Nanobody substitutions at a surface of bacterial thymidine kinase

How can a binder grip a surface where nonpolar side chains, charged groups and exposed backbone lie side by side? Covering a nonpolar patch is generally favorable, but each polar group that loses its water needs a new partner. A nanobody faces this problem at a site on bacterial thymidine kinase made mostly of strands and loops. All structures and outcomes here come from computed predictions of the interface, not from measurements.

The target sequence is: MAKLYFRHGTVGSAKTLNLLAVAHNYERQGKKIVVIKPGFDDRYGEKDVASRAGLTREAHMVIGDGGRIEIEDFEGVHCVLVDEVQFFHPQHIDQLRDVVDQKRVPVICYGLRSDFRTRLFPGSRRLLELADSIEEVKTTCHQCNSKAIFNLKSIGGVAYLDGPSQQVGGDESFQPVCSVHFTEQLSLESYEELGGRSGTSDSQREQDMELA

The starting nanobody is: EVQLVESGGGLVQPGGSLRLSCAASGRIFDLFNMAWYRQAPGKGRELVAGINTSGSTKYADSVKGRFTISRDNAKNTLYLQMNSLRPEDTAVYYCAALPRLIFQNNPPFRIRPAYWGQGTLVTVSS

Predicted structure:
């Protein structure tokens, strides 16, 4: 029976290698696969997809806002591979579920679980609700040997919680980190914006913690 | 992995014709929109002609009526028939594969090619 898969991991995990290995295995057997990636507006180059270096080179379809994933596009397809799935709208995830259910084609979605503010991406949240299989592609924290679960955004080596999760290019970098090293590298103000485990007692967030 | 290999370039006199071919590896040719680009010495790479997966075509104004793009999905081959060649058509010609764009309306951006060939030189001179 065809299944909807969500394979999530932090930046630096082997998600792309896993996707390429699946594609290779199907193609070696003479089977047809389709690679889908999200499209979004590039404010600096309105006529080009803002490429995260090579995204467009591996995609067969790029689905943008208002676009629909139609089951008719997958006739004769043996597997659908979706990269950067966290950037899809929940409705696109519903449409991928329809592809699995109505065309009996496996759909394997790769992407991040949570953004650099530790909140679920909308597409990732919907996959957690709908997928038949949820798998983690593990990697280690940039700073220790513990499992990384978060992505730390930094600019010039300084960690930040500001700015968009979809920004490409520029001086920003993301590093996979465990929870301990995520917290230690944030500014105090940024950590408190997450409702973190600070020792400060006098805030509205503390009232919420007391109710627990 | 996708590889695109152009052939058919060469030296031709003004008013002459050439047919370029681009062989694509793998079983993914029919999933891409395809295009020819060219780059003249000292200039940027420009779109010459494109053909989508359903066979619809578009052409740069400078080549309309003289060039014809076509594709043979059974042979995984893209073609460019170039007629009435002029010296200003002298360039390295590149085959390119582009993802399909699926948006409700015209996309607010152009997609960059996913794959490029190595290029074939066309020289038009007496």
């Amino acid at each position: 029976m065809a299944k909807l898969y969500f394979r999530h991991g932090t930046v630096g995990s082997a998600k792309t290698l896993n996707l390429l290995a699946v594609a290779h295995n199907y193609e070696r057997q003479g089977k047809k696969i389709v690679v889908i990636k999200p499209g979004f507006d590039d404010r600096y180059g309105e006529k080009d997809v803002a490429s995260r270096a090579g995204l467009t080179r591996e995609a067969h379809m790029v689905i943008g806002d208002g676009g629909r994933i139609e089951i008719e596009d997958f006739e004769g397809v043996h597997c659908v591979l979706v990269d950067e799935v966290q950037f899809f709208h929940p409705q696109h995830i519903d449409q991928l579920r329809d592809v699995v259910d109505q065309k009996r084609v496996p759909v394997i979605c790769y992407g991040l679980r949570s953004d650099f503010r530790t909140r679920l991406f909308p597409g990732s949240r919907r996959l957690l609700e709908l997928a038949d299989s949820i798998e983690e592609v593990k990697t280690t924290c940039h700073q220790c040997n513990s499992k990384a679960i978060f992505n730390l955004k930094s600019i010039g080596g300084v960690a930040y919680l500001d700015g968009p999760s979809q920004q490409v290019g520029g001086d920003e970098s993301f590093q996979p980190v465990c929870s301990v090293h995520f917290t230690e590298q944030l500014s105090l103000e940024s950590y408190e914006e997450l409702g973190g485990r600070s020792g400060t007692s006098d805030s509205q967030r503390e009232q919420d913690m007391e109710l627990a | 992995e996708v590889q695109l290999v152009e052939s058919g370039g060469g030296l031709v006199q003004p008013g002459g014709s050439l047919r370029l071919s681009c062989a694509a590896s793998g079983r993914i040719f029919d999933l891409f929109n395809m295009a020819w680009y060219r780059q003249a010495p000292g200039k940027g790479r420009e779109l010459v002609a494109g053909i989508n997966t359903s066979g619809s075509t578009k052409y740069a104004d400078s080549v309309k009526g003289r060039f014809t793009i076509s594709r043979d999905n059974a042979k995984n081959t893209l073609y460019l028939q170039m007629n009435s060649l002029r010296p200003e058509d002298t360039a390295v010609y590149y085959c390119a594969a582009l993802p399909r764009l699926i948006f409700q309306n015209n996309p607010p951006f152009r997609i960059r090619p996913a794959y490029w060939g190595q290029g074939t030189l066309v020289t038009v001179s007496s």

Numbering runs sequentially along each chain and follows no antibody scheme. Each mutant is made from, and compared with, the best design so far, called the current lead.

What does R100M do to the starting design? The binder's Arg100, in the CDR3 loop, forms a salt bridge with target Asp73, and its backbone hydrogen-bonds to the backbone of target His60 and Val62. The substitution is predicted to be harmful, and the starting design remains the lead. The mutant cannot be placed reliably on the target, so its contacts are unknown. Methionine is long and flexible but uncharged, which suggests that the missing salt bridge matters.

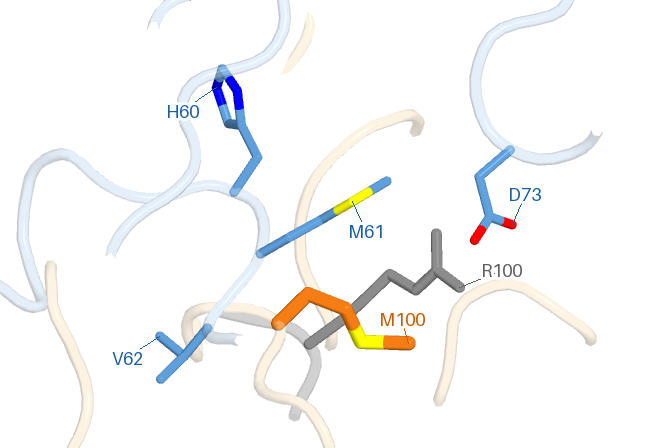
R100M is laid onto the lead's pose, with the old side chain gray, the new one orange, and target His60, Met61, Val62 and Asp73 blue. Dashes in these pictures mark polar contacts in a single prediction; the text goes by what most predictions agree on, which may be fewer bonds.

How does L101D fare, given that the binder's Leu101 in CDR3 rests against target Val62? It is predicted to be harmful, so leucine stays. No dependable binding arrangement emerges. A likely reason is that aspartate, shorter and charged, cannot reproduce the fit of leucine against a nonpolar valine.

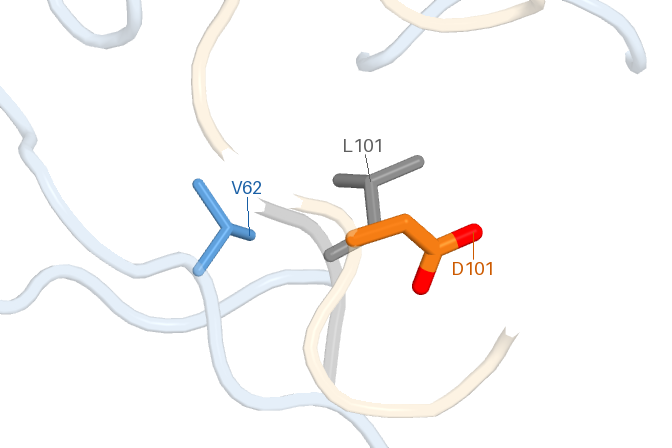
L101D is overlaid on the lead's pose beside target Val62.

What follows from P99L, which replaces a CDR3 proline lying against target Ala59? This mutant is set aside because the change is predicted to be harmful. Its position on the target is uncertain. Proline restricts the backbone and may help shape the start of the loop, whereas leucine adds both freedom and bulk.

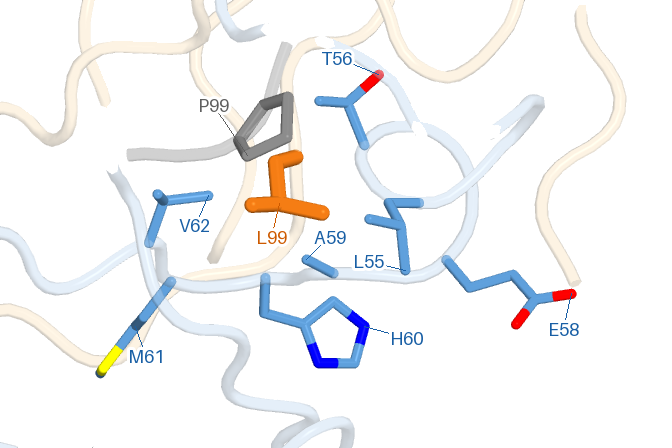
P99L is overlaid on the lead's pose near target Glu58, Ala59, His60 and Val62.

What is the effect of I28T in CDR1, where the binder's Ile28 makes no consistent contact with the target? It is predicted to be very helpful, and the mutant becomes the current lead. Thr28 sits against target His60. Elsewhere, binder Glu1 gains a hydrogen bond from its backbone to target Glu27, and binder Gln104 gains one between its backbone and that of target Asp65, while binder Phe109 loses contact with target Val49. The smaller, more polar threonine may let CDR1 settle beside the histidine, with adjustments spreading across the interface.

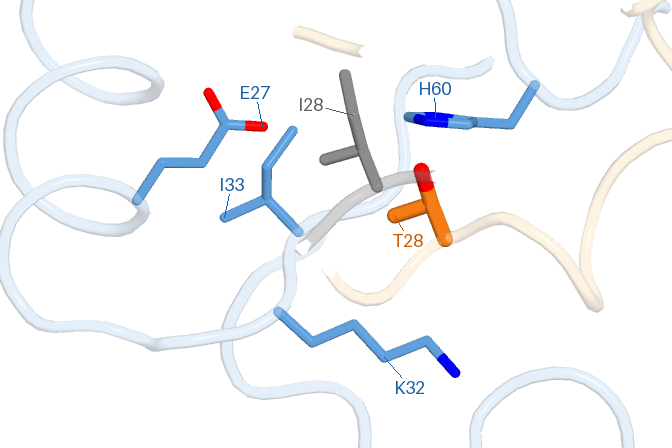
I28T is shown with target Glu27, Lys32, Ile33 and His60.

How does this lead respond to R100Y, which puts an aromatic ring where the binder's arginine pairs with target Asp73 and bonds to the backbone of target His60 and Val62? The change is predicted to be very harmful and is dropped. The modelled complex is too uncertain to read contacts from. Tyrosine offers size and a hydroxyl group, but like methionine it lacks the positive charge that probably suits the target's aspartate.

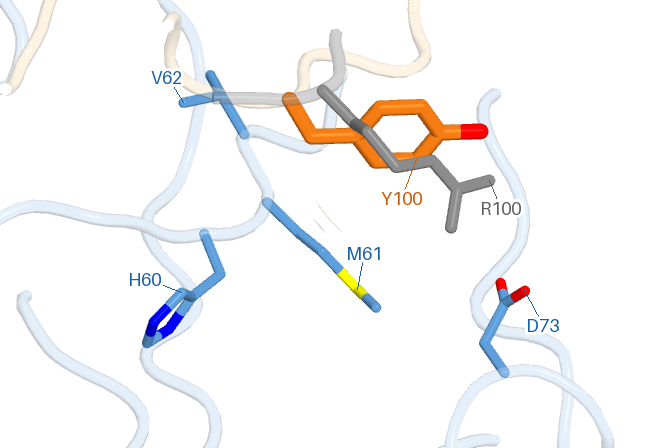
R100Y is overlaid on the lead's pose with target His60, Val62 and Asp73.

What about R100S, a small polar residue in place of the same salt-bridging arginine? Serine is predicted to be very harmful too, and Arg100 is retained. Again there is no trustworthy placement. Methionine, tyrosine and serine could all make the backbone hydrogen bonds in principle, so the arginine's combination of reach and charge seems to be what they are missing.

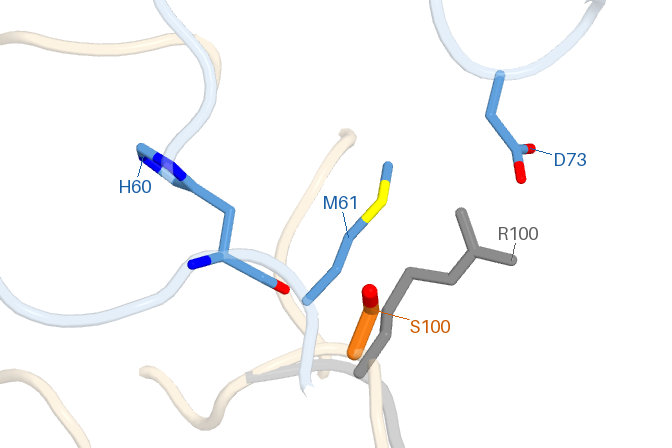
R100S is overlaid on the lead's pose with target His60, Met61 and Asp73.

What happens with F32T, at a CDR1 phenylalanine that leans on target His60? The prediction is that it is very harmful, so the lead keeps Phe32. Where the mutant would sit is unclear. Threonine probably cannot replace the broad, flat surface that a phenyl ring offers a histidine.

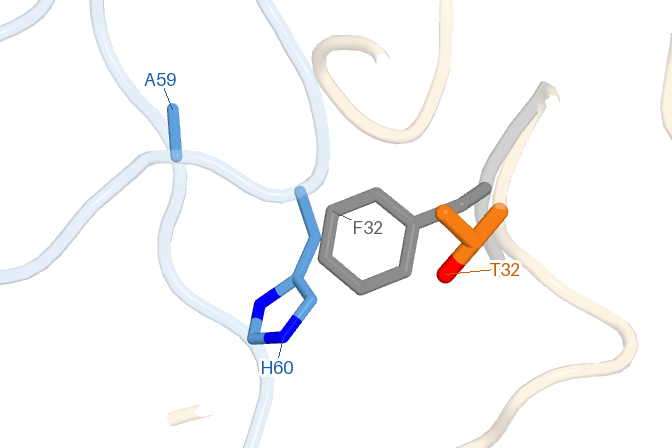
F32T is overlaid on the lead's pose near target Ala59 and His60.

How does Q104P affect CDR3, where Gln104 touches target Gly66 and shares a backbone hydrogen bond with target Asp65? It is predicted to be helpful, making I28T/Q104P the current lead. Pro104 still touches target Gly66, but the bond to target Asp65 is gone, as is the one between binder Glu1 and target Glu27. These losses do not explain the gain. One possibility is that proline stiffens the loop in a shape suited to the site.

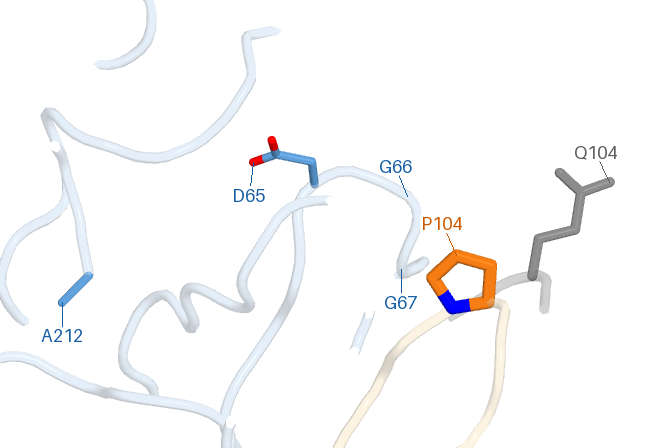
Q104P is shown with target Asp65, Gly66 and Gly67.

What comes of F103G, which removes a CDR3 ring in contact with target Gly39, Asp41, Val49, Val62 and Gly64? The substitution is predicted to be harmless but offers no clear advantage, so the lead is unchanged. Gly103 only grazes target Gly67. Binder Ile102 loses its contact with that glycine, and binder Glu1 regains its bond to target Glu27. The ring apparently gives little net benefit despite touching so much of the target.

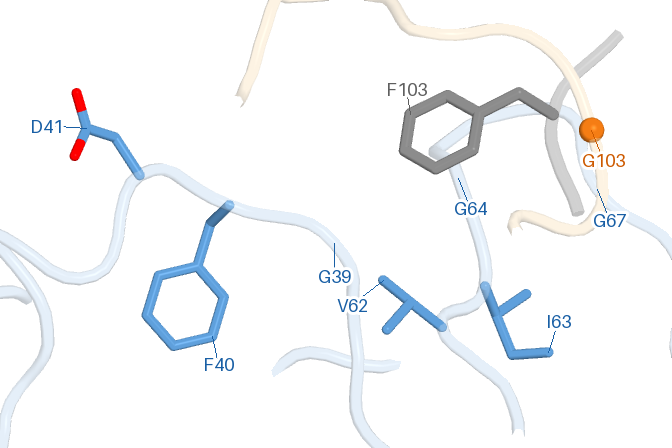
F103G is shown with target Gly39, Asp41, Val62, Gly64 and Gly67.

And F103D, which exchanges that same ring, with its contacts to the target's valines and loops, for a short acidic side chain? This one is predicted to be helpful, and the current lead becomes I28T/Q104P/F103D. Of the ring's partners, Asp103 keeps only target Gly64, so the contacts do not account for the result. Since glycine brought no gain, removing the ring is probably not the whole reason. Aspartate may favor a useful loop shape or be better suited to partial exposure to water.

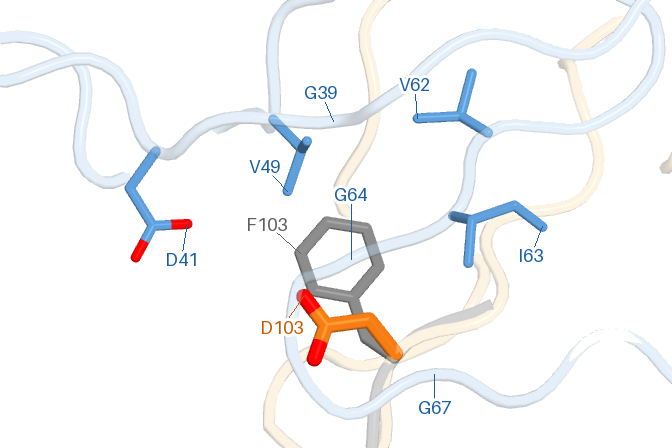
F103D is shown with target Asp41, Val49, Val62 and Gly64.

What does I111D do later in CDR3, where Ile111 lies against target Val62? It is predicted to be very harmful and is not carried forward. Asp111 has no lasting contact with the target. The mutant probably gives up nonpolar cover for the valine, and a carboxylate would be costly to bury in its place.

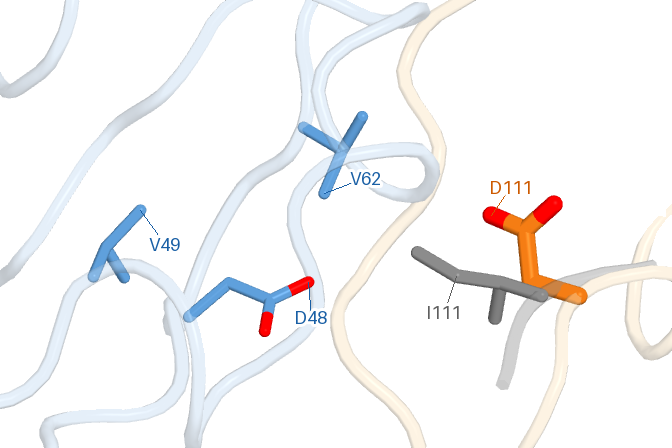
I111D is shown with target Asp48, Val49 and Val62.

How does R112F turn out? Arg112 in CDR3 forms a salt bridge with target Asp48 in the starting design, but in the current lead it only brushes target Asp48, Val49 and Ala50. Phenylalanine is predicted to be harmful here, so arginine stays. Phe112 nevertheless meets target Val49, Arg52 and Ala53 and makes a backbone hydrogen bond to target Thr56. Binder Pro99 gains contact with target His60, and binder Tyr115 hydrogen-bonds to target Glu58, which binder Ala114 no longer touches. The added contacts leave the outcome unexplained, though losing a positive charge near target Asp48 may contribute.

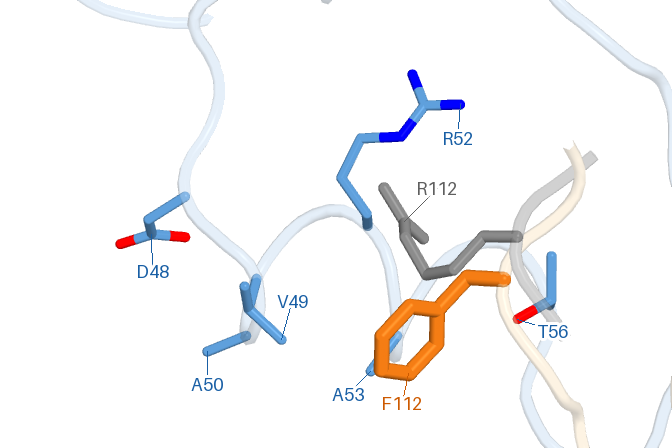
R112F is shown with target Asp48, Val49, Arg52, Ala53 and Thr56.

What is the result of L101I, an exchange of isomers at the CDR3 leucine that now contacts target Val49 and Val62? It is predicted to be harmful, and Leu101 is kept. Ile101 makes only glancing contact with target Val62, and binder Pro99 loses its own contact with that valine. Taken with L101D, this suggests that the position needs the shape of leucine as well as its nonpolar character, since isoleucine branches closer to the backbone.

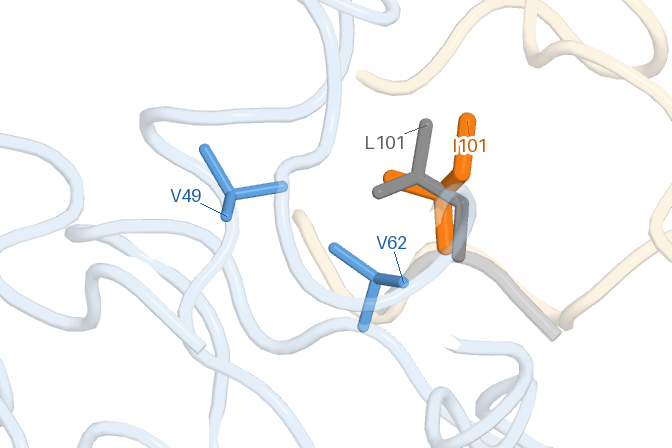
L101I is shown with target Val49 and Val62.

How does I111K compare with the lead, whose isoleucine rests on target Val62? Lysine is predicted to be harmful and is not adopted. Lys111 merely skims target Asp42 and Val62. Any attraction to the aspartate seems too weak to repay the loss of a compact nonpolar contact.

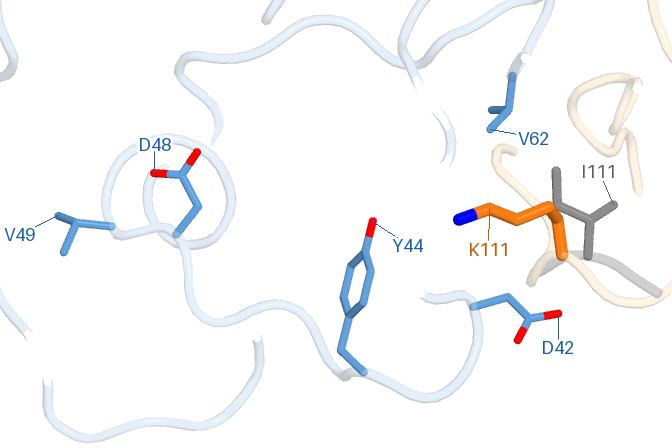
I111K is shown with target Asp42, Asp48, Val49 and Val62.

What of I111F, which gives target Val62 a larger nonpolar neighbor than the binder's isoleucine? The substitution is predicted to be very harmful, leaving Ile111 in place. Phe111 keeps the contact with target Val62 and also reaches target Ala53, so the penalty is not evident from the contacts. With both charged replacements also disfavored, the position probably calls for a nonpolar side chain of limited size, and a ring may distort the loop.

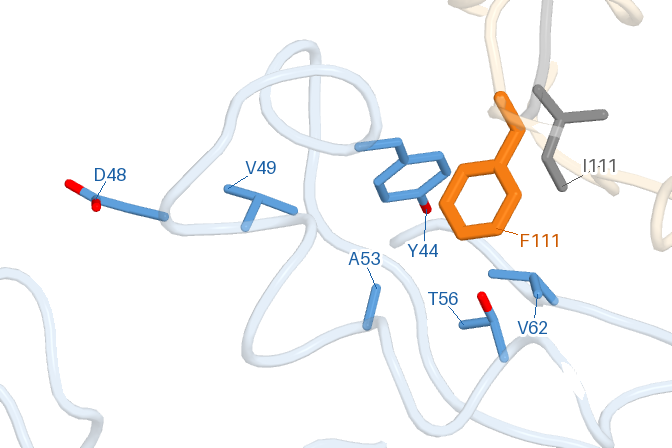
I111F is shown with target Val49, Ala53 and Val62.

What changes with N106R, at a CDR3 asparagine that touches target Val49? It is predicted to be harmless, ranking about level with the current lead, which keeps Asn106. Arg106 hydrogen-bonds to the backbone of target Phe40 in place of the valine contact, while binder Arg27 loses contact with target Gly30. The gain and the losses may roughly cancel.

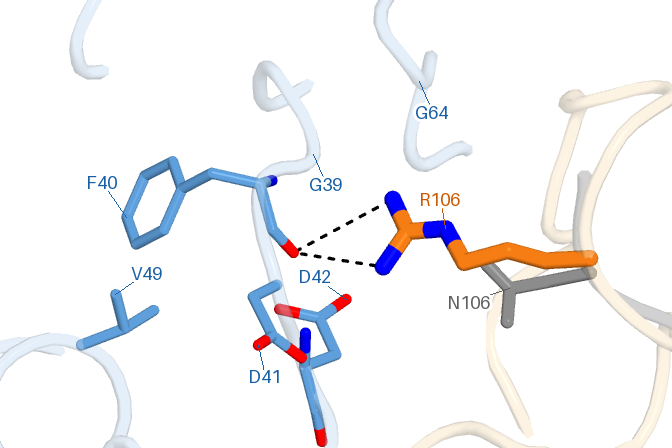
N106R is shown with target Phe40, Asp41, Asp42 and Val49.

The best design overall is I28T/Q104P/F103D. Its interface is modelled with confidence and is predicted to be far better than that of the starting nanobody.

Its sequence is: EVQLVESGGGLVQPGGSLRLSCAASGRTFDLFNMAWYRQAPGKGRELVAGINTSGSTKYADSVKGRFTISRDNAKNTLYLQMNSLRPEDTAVYYCAALPRLIDPNNPPFRIRPAYWGQGTLVTVSS

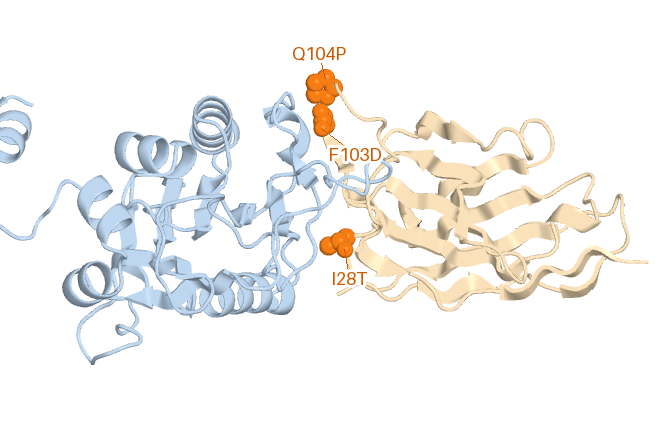
The final complex is shown with the target pale blue, the binder pale orange and the side chains of I28T/Q104P/F103D as orange spheres.

The predictions favor a binder whose CDR3 runs along the target's backbone from His60 to Gly64, hydrogen-bonding through binder Arg100 and Ile102, with the long, positive side chain at 100 reaching target Asp73. Around target Val62 they favor closely fitted nonpolar residues on the binder: proline at 99, leucine at 101 and isoleucine at 111. In CDR1, a small polar threonine at 28 and an aromatic ring at 32 suit target His60. The final model also pairs binder Asp30 with target Lys32 and bonds binder Arg110 to the backbone of target Glu46, Lys47 and Val49, although no mutant tests these residues or Ile102.

The middle of CDR3 appears more adaptable, with aspartate preferred at 103, proline preferred at 104, and either asparagine or arginine accepted at 106. The predictions argue against removing the binder's positive charge at 100, placing aspartate or isoleucine at 101, putting a charge or an aromatic ring at 111, and exchanging Arg112 for phenylalanine. At this site they reward side chains of suitable shape and charge more reliably than those that simply touch more of the target.